The target is a citrate lyase holo-[acyl-carrier protein] synthase from Ligilactobacillus: MVSRLFATGQPQTIQDVLANKDRRAARQGELCSRFPEQTIVNLKLNIPGPIKNNPELQEMFNLGSQELLNRLLEGRADTLIWQNTWDEPTGDELFLVLDQDLMKVKQLTTKFEEEFELGRLFDADVLSQQTQDKPVSRSVLGLPSRKCFICSRPAKECARSRRHSVEDLQQAISLAWAQLKADN

The starting binder is a 121-residue nanobody: QVQLVESGGGLVQAGGSLRLSCAASGFTSNVLSLAWYRQAPGKEREWVAAILEFFNMIRYADSVKGRFTISRDNAKNTVYLQMNSLKPEDTAVYYCNVRFNDEGDFTEDYWGQGTQVTVSA

This is the structural model for those sequences.
Amino acid sequence: MVSRLFATGQPQTIQDVLANKDRRAARQGELCSRFPEQTIVNLKLNIPGPIKNNPELQEMFNLGSQELLNRLLEGRADTLIWQNTWDEPTGDELFLVLDQDLMKVKQLTTKFEEEFELGRLFDADVLSQQTQDKPVSRSVLGLPSRKCFICSRPAKECARSRRHSVEDLQQAISLAWAQLKADN
Amino acid sequence: QVQLVESGGGLVQAGGSLRLSCAASGFTSNVLSLAWYRQAPGKEREWVAAILEFFNMIRYADSVKGRFTISRDNAKNTVYLQMNSLKPEDTAVYYCNVRFNDEGDFTEDYWGQGTQVTVSA
Repeated sequence: MVSRLFATGQPQTIQDVLANKDRRAARQGELCSRFPEQTIVNLKLNIPGPIKNNPELQEMFNLGSQELLNRLLEGRADTLIWQNTWDEPTGDELFLVLDQDLMKVKQLTTKFEEEFELGRLFDADVLSQQTQDKPVSRSVLGLPSRKCFICSRPAKECARSRRHSVEDLQQAISLAWAQLKADN
Repeated sequence: QVQLVESGGGLVQAGGSLRLSCAASGFTSNVLSLAWYRQAPGKEREWVAAILEFFNMIRYADSVKGRFTISRDNAKNTVYLQMNSLKPEDTAVYYCNVRFNDEGDFTEDYWGQGTQVTVSA
């Protein structure tokens, strides 16, 4: 049985996800144009299956958002220039505009993705006009690709080969979420 | 129109305390942050503390962490800065700041006129 984490919500199709990806790219370009000397961060969940949003996934996203903001703004809260959130059936998203060095921000978001308990479920894209309005890869830091949530393989390779079923991935995420909530 | 009026400054001996207030009026939606800054003679204005509207997060500059506390009373539209264990290096004009999340070309910052805090040795 799928845990409560993925039990509700409006199922999303591939077309829905692709349309949202186009809207995201357009928004990222708009922000880079409006804030040409600033660093943009776009945070979202990267989770398997058609359920991309519901109240519990929103709670998970908010916890990750708080953790990311804690890391980005410690001692530098004046560097937050602009923010916005999307609440879409394809998932919640956070957009930040920061008066911080792009590479420093990329280091912090990568550490968030690696060190936060659920960090591997998040994509924290970092971009600016200087990166031609495109997110930078962690490879610019000399780091390996992000690892799969279940195993040690690169996440993209694991997903492409369908090494784990959607149900197995959802169960692993649900257990991690339940454990994190029990510990708090 | 947004207006910010600081009060509570004064002369105090080192180790003492002061509480600054910032009465705010004319707010619209889209507040990004409420903050205190300070400017010592001959120095640039520096950030001291902020409340980020997003998640109601509170942050402090390292130089004041553990000694200063920012808070707000939403019913009175007032932001406070409780300053304890004051040091001569805290001597400055303290400014209240509101930053709005503008959907146009700029983030809009509004500033009060400032209140002087002087900490004697």

The site spans a helical stretch of the target, including N62, S65, Q66, L69 and N70, and continues through A77, D78 and L80 into a strand carrying I81, W82 and Q83. The binder's CDR2 lies against the helix, CDR1 and CDR3 meet the strand, and framework W47 covers the connecting segment. Numbering is sequential along each chain and follows no antibody scheme. All structures are computed, and each effect comes from comparing predictions rather than from measurement.

Predicted binding by the M57->Y + R99->Y mutant falls far behind that of the starting design. Originally, M57 rests on target Q66 and L69, and R99 hydrogen-bonds to the backbone of target D78 and L80. The mutant cannot be placed reliably, and neither tyrosine can be blamed individually.

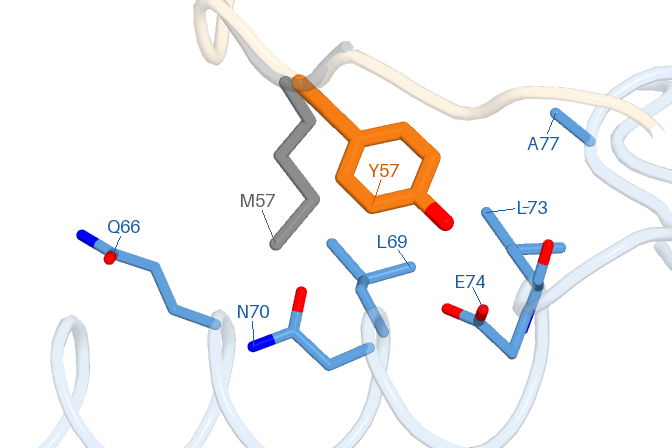
M57->Y overlaid on the earlier pose near target Q66, L69 and N70, with the old side chain gray, the new one orange and target residues blue. Only one of the repeated predictions is pictured each time, with dashes for its possible hydrogen bonds; only those that persist from model to model count as bonds in the text.

For S33->M + N101->L, binding is predicted to improve. S33 has no steady partner, whereas methionine reaches target D78. L101 keeps the asparagine's packing against target W82 but gives up its hydrogen bond to the target Q83 backbone. Added nonpolar surface may help at either position, and both replacements are carried forward.

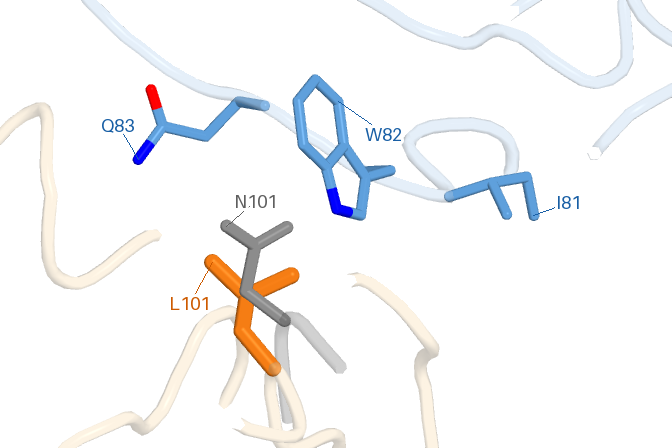
N101->L beside target I81, W82 and Q83.

Modelled against the target, G104->L shows a gain in affinity and is kept. Leucine, like glycine, only grazes target R34, so direct contact does not explain the gain. Binder D105 acquires a hydrogen bond to target W82, perhaps because replacing the flexible glycine alters the loop's preferred shape.

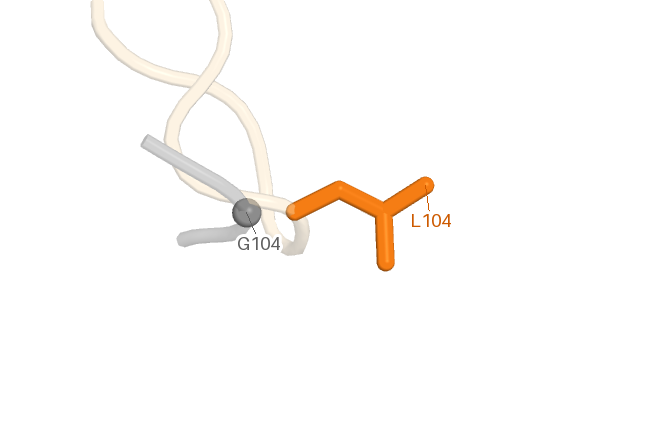
G104->L, with no target residue near enough to be drawn.

The F54->Q + T107->V pair severely compromises predicted affinity. Glutamine loses the ring's packing against target Q83, while valine lies against target L80, I81 and W82 and makes a backbone hydrogen bond with I81. The binder shifts, and its L32 and M33 lose contacts. Either replacement could be responsible.

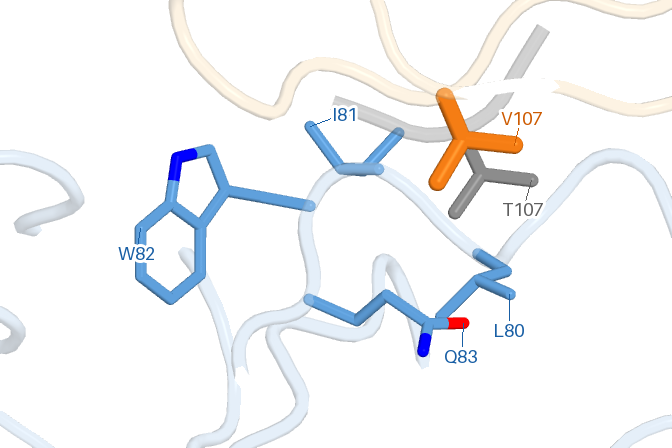
T107->V near target L80, I81 and W82, with the old binder overlaid on the new pose.

In mutant F55->H, computed binding is roughly preserved. In the best design so far, F55 sits among target L69, L80, Q83, L94 and L96; histidine instead meets target N62 and Q66. These polar neighbours plausibly suit the more polar ring, but without a gain, phenylalanine stays.

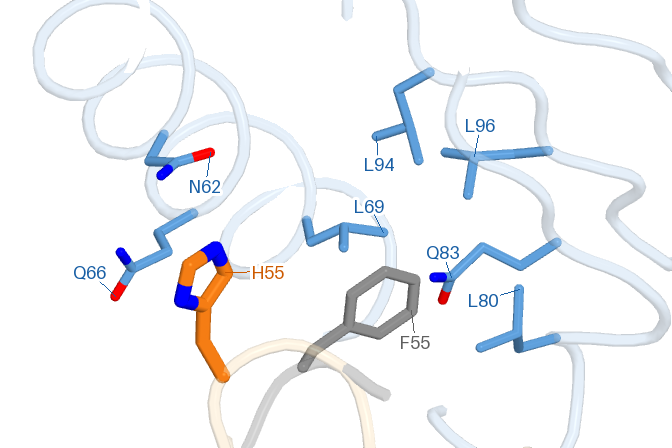
F55->H among target N62, Q66, L69 and L80.

Predicted binding by the M57->L mutant trails that of the best design so far by a wide margin. Methionine spans target Q66, L69 and N70, whereas the shorter, branched leucine reaches only L69. Binder L32 also loses target L80 and I81, so the cost may involve a broader rearrangement in this background.

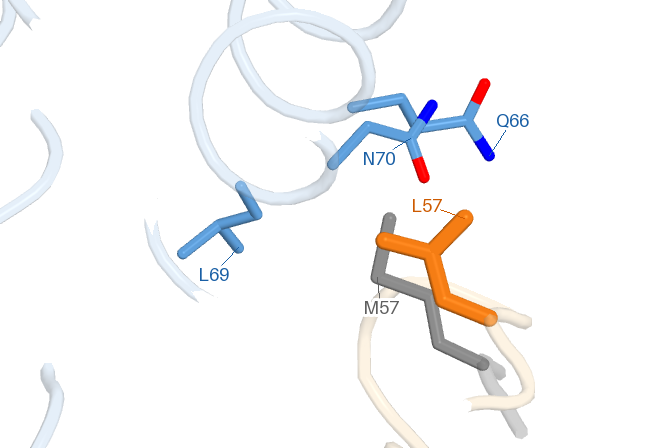
M57->L against target Q66, L69 and N70.

For F55->I, binding is expected to deteriorate sharply. The phenylalanine contacts several target leucines and bonds through its backbone to target Q66, but the mutant has no dependable placement. Hydrophobicity alone seems insufficient here, and a beta-branched chain may be a poor substitute for a flat ring.

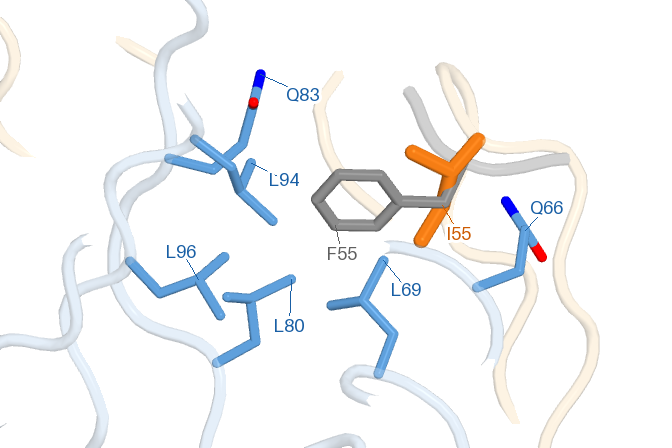
F55->I overlaid on the earlier pose near target Q66, L69, L80 and L94.

Modelling L32->I + M57->L gives a loss in affinity. I32 retains target L80 and Q83 but loses I81, and L57 retains target L69 and N70 but loses Q66. Packing thins on both strand and helix, although the setback is milder than with M57->L alone.

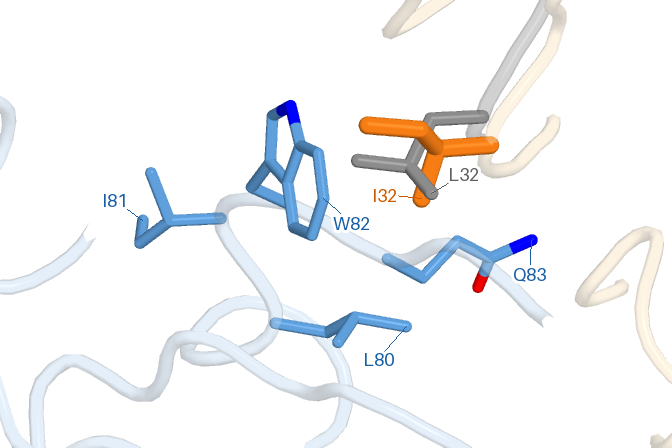
L32->I beside target L80, I81, W82 and Q83.

The F54->L replacement boosts predicted affinity and is carried forward. By this stage F54 packs only against target Q83, whereas leucine also engages target L69 and L94, suggesting a better fit between helix and strands. Next door, binder F55 gives up its backbone hydrogen bond and settles along the helix.

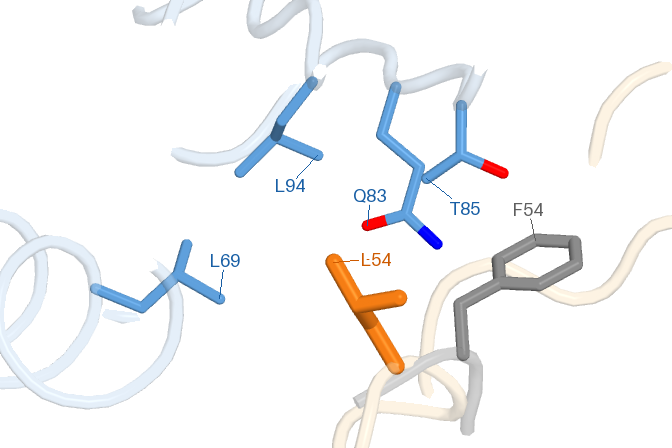
F54->L among target L69, Q83, T85 and L94.

With F55->H in this new background, modelled binding is again about the same. Both rings lie against target N62, S65 and Q66. Histidine exchanges contact with target L69 for a hydrogen bond to target S65, apparently an even trade, and is not adopted.

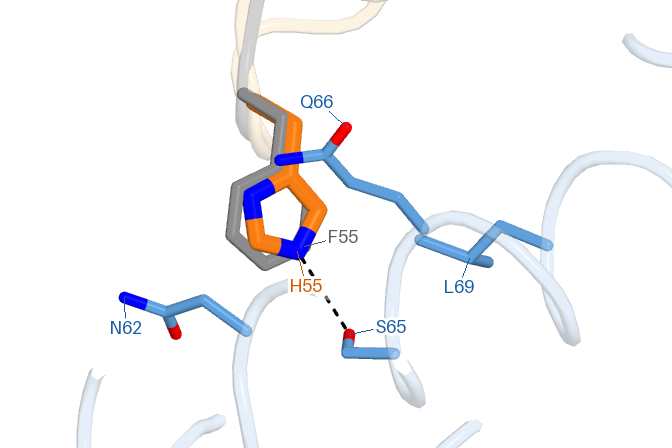
F55->H along target N62, S65, Q66 and L69.

Computed binding by L52->A + L54->S falls far short of that of the best design so far. L52 normally contacts target L80, and L54 contacts target L69, Q83 and L94. Shortening both probably leaves this largely hydrophobic patch unfilled, although the mutant's position is too uncertain to confirm it.

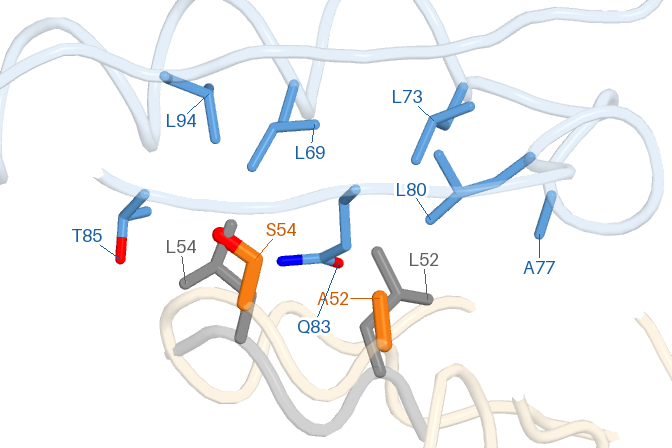
L52->A + L54->S near target L69, L80, Q83 and L94.

For A50->F + L54->I, predicted binding deteriorates greatly. A large ring replaces an alanine that just brushes target A77, and isoleucine moves the branch point of the side chain facing target L69, Q83 and L94. No reliable complex emerges to show which change does the damage.

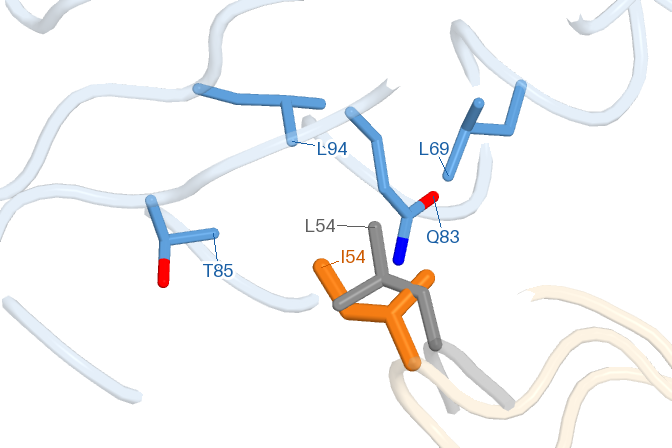
L54->I among target L69, Q83, T85 and L94.

Mutant F55->Y + M57->L shows a large loss in computed affinity. The original pair covers the target helix at N62, S65, Q66, L69 and N70. Altering both may disturb that coverage, but the model offers no trustworthy new contacts to examine.

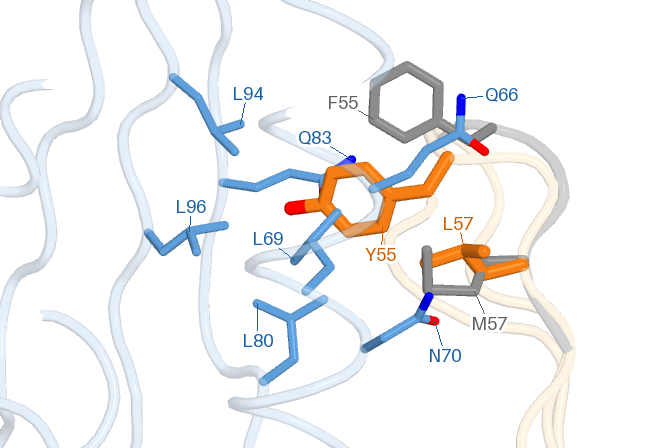
F55->Y + M57->L overlaid on the earlier pose near target Q66, L69 and N70.

On its own, M57->L now largely spares predicted affinity, though methionine is retained. Leucine holds target L69 and N70 while losing Q66. Its earlier penalty arose before F54->L, so tolerance appears to depend on neighbouring residues. The result also implicates tyrosine, alone or in combination, in the preceding loss.

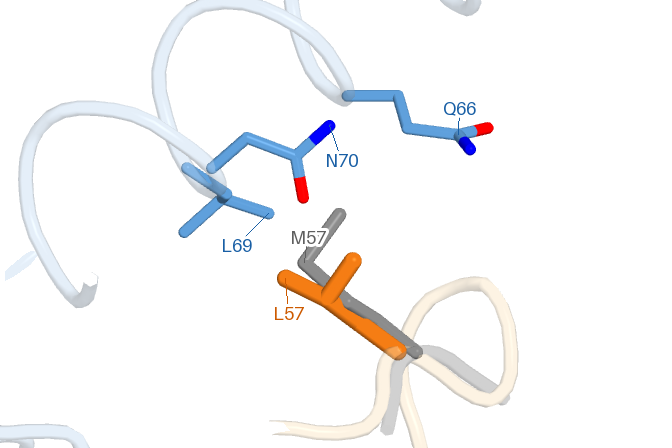
M57->L beside target Q66, L69 and N70.

In mutant F55->L, expected binding is much diminished. Leucine keeps target L69 and picks up Q83 but abandons N62, S65 and Q66, while binder L54 loses target L69. As with isoleucine, an aliphatic chain seems unable to stand in for the ring.

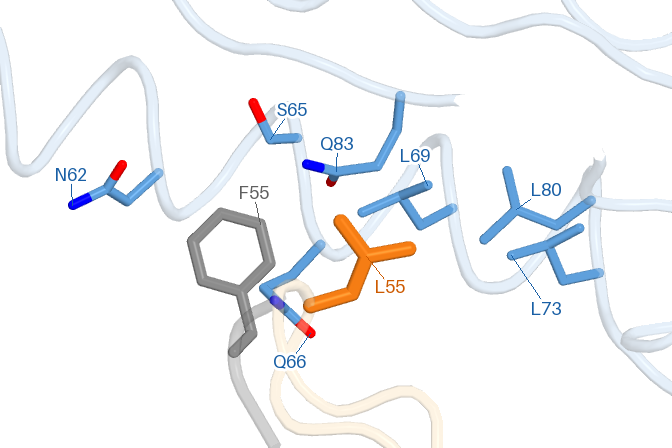
F55->L near target N62, S65, Q66, L69 and Q83.

Predicted binding by the A50->F mutant lags far behind that of the best design so far. Phenylalanine makes fuller contact with target A77 than alanine does, yet binder W47 loses target D78, and binder L32 loses target I81 and W82. The added bulk may prop the surfaces apart.

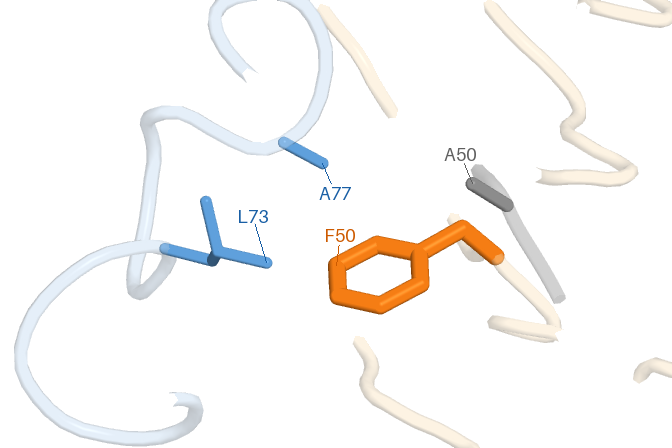
A50->F facing target L73 and A77.

For T107->H, binding is predicted to weaken. Both residues rest against target I81, but only threonine hydrogen-bonds to its backbone. Losing this tie to the strand is a plausible cause, alongside reduced packing by binder L32 and L54.

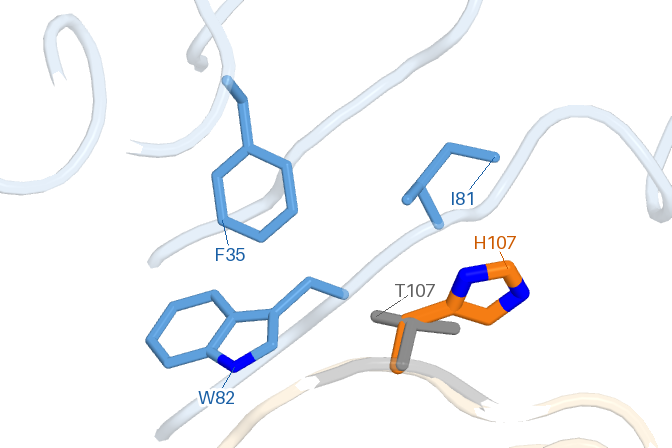
T107->H near target F35, I81 and W82.

The best design overall combines S33->M + F54->L + N101->L + G104->L. Its interface is modelled with confidence, and it is predicted to bind far better than the starting nanobody.

Its sequence is: QVQLVESGGGLVQAGGSLRLSCAASGFTSNVLMLAWYRQAPGKEREWVAAILELFNMIRYADSVKGRFTISRDNAKNTVYLQMNSLKPEDTAVYYCNVRFLDELDFTEDYWGQGTQVTVSA

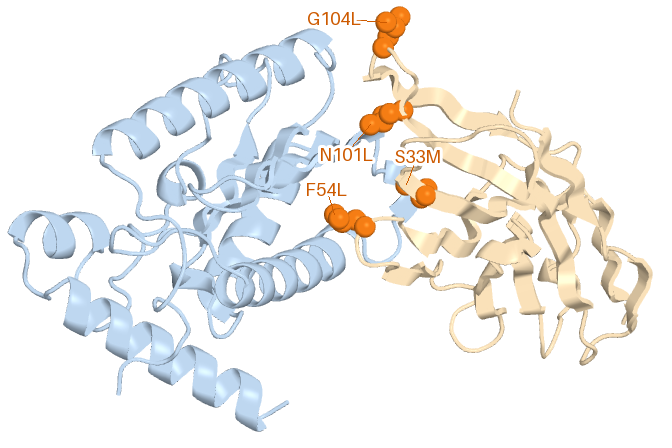
The final complex, with the target pale blue, the binder pale orange and side chains that differ from the start as orange spheres.

Taken together, the predictions favor a hydrophobic centre bordered by hydrogen bonds. Binder L32, M33, L52 and L54 cover the target surface around L69, L80, Q83 and L94, with leucine preferred to phenylalanine at position 54. Along the target helix, binder position 55 does best with phenylalanine or histidine, and methionine is the safer choice at 57, where leucine is tolerated only alongside L54. In CDR3, the favored arrangement has leucines at 101 and 104, R99 and T107 bonding to the target backbone, and D105 pairing with target R34 and W82.

The predictions disfavor leucine or isoleucine at binder position 55, a bulky ring at 50, shortening 52 and 54 together, and giving up the hydrogen bond at 107. Extra hydrophobic surface appears useful only where its shape lets the rest of the interface stay seated.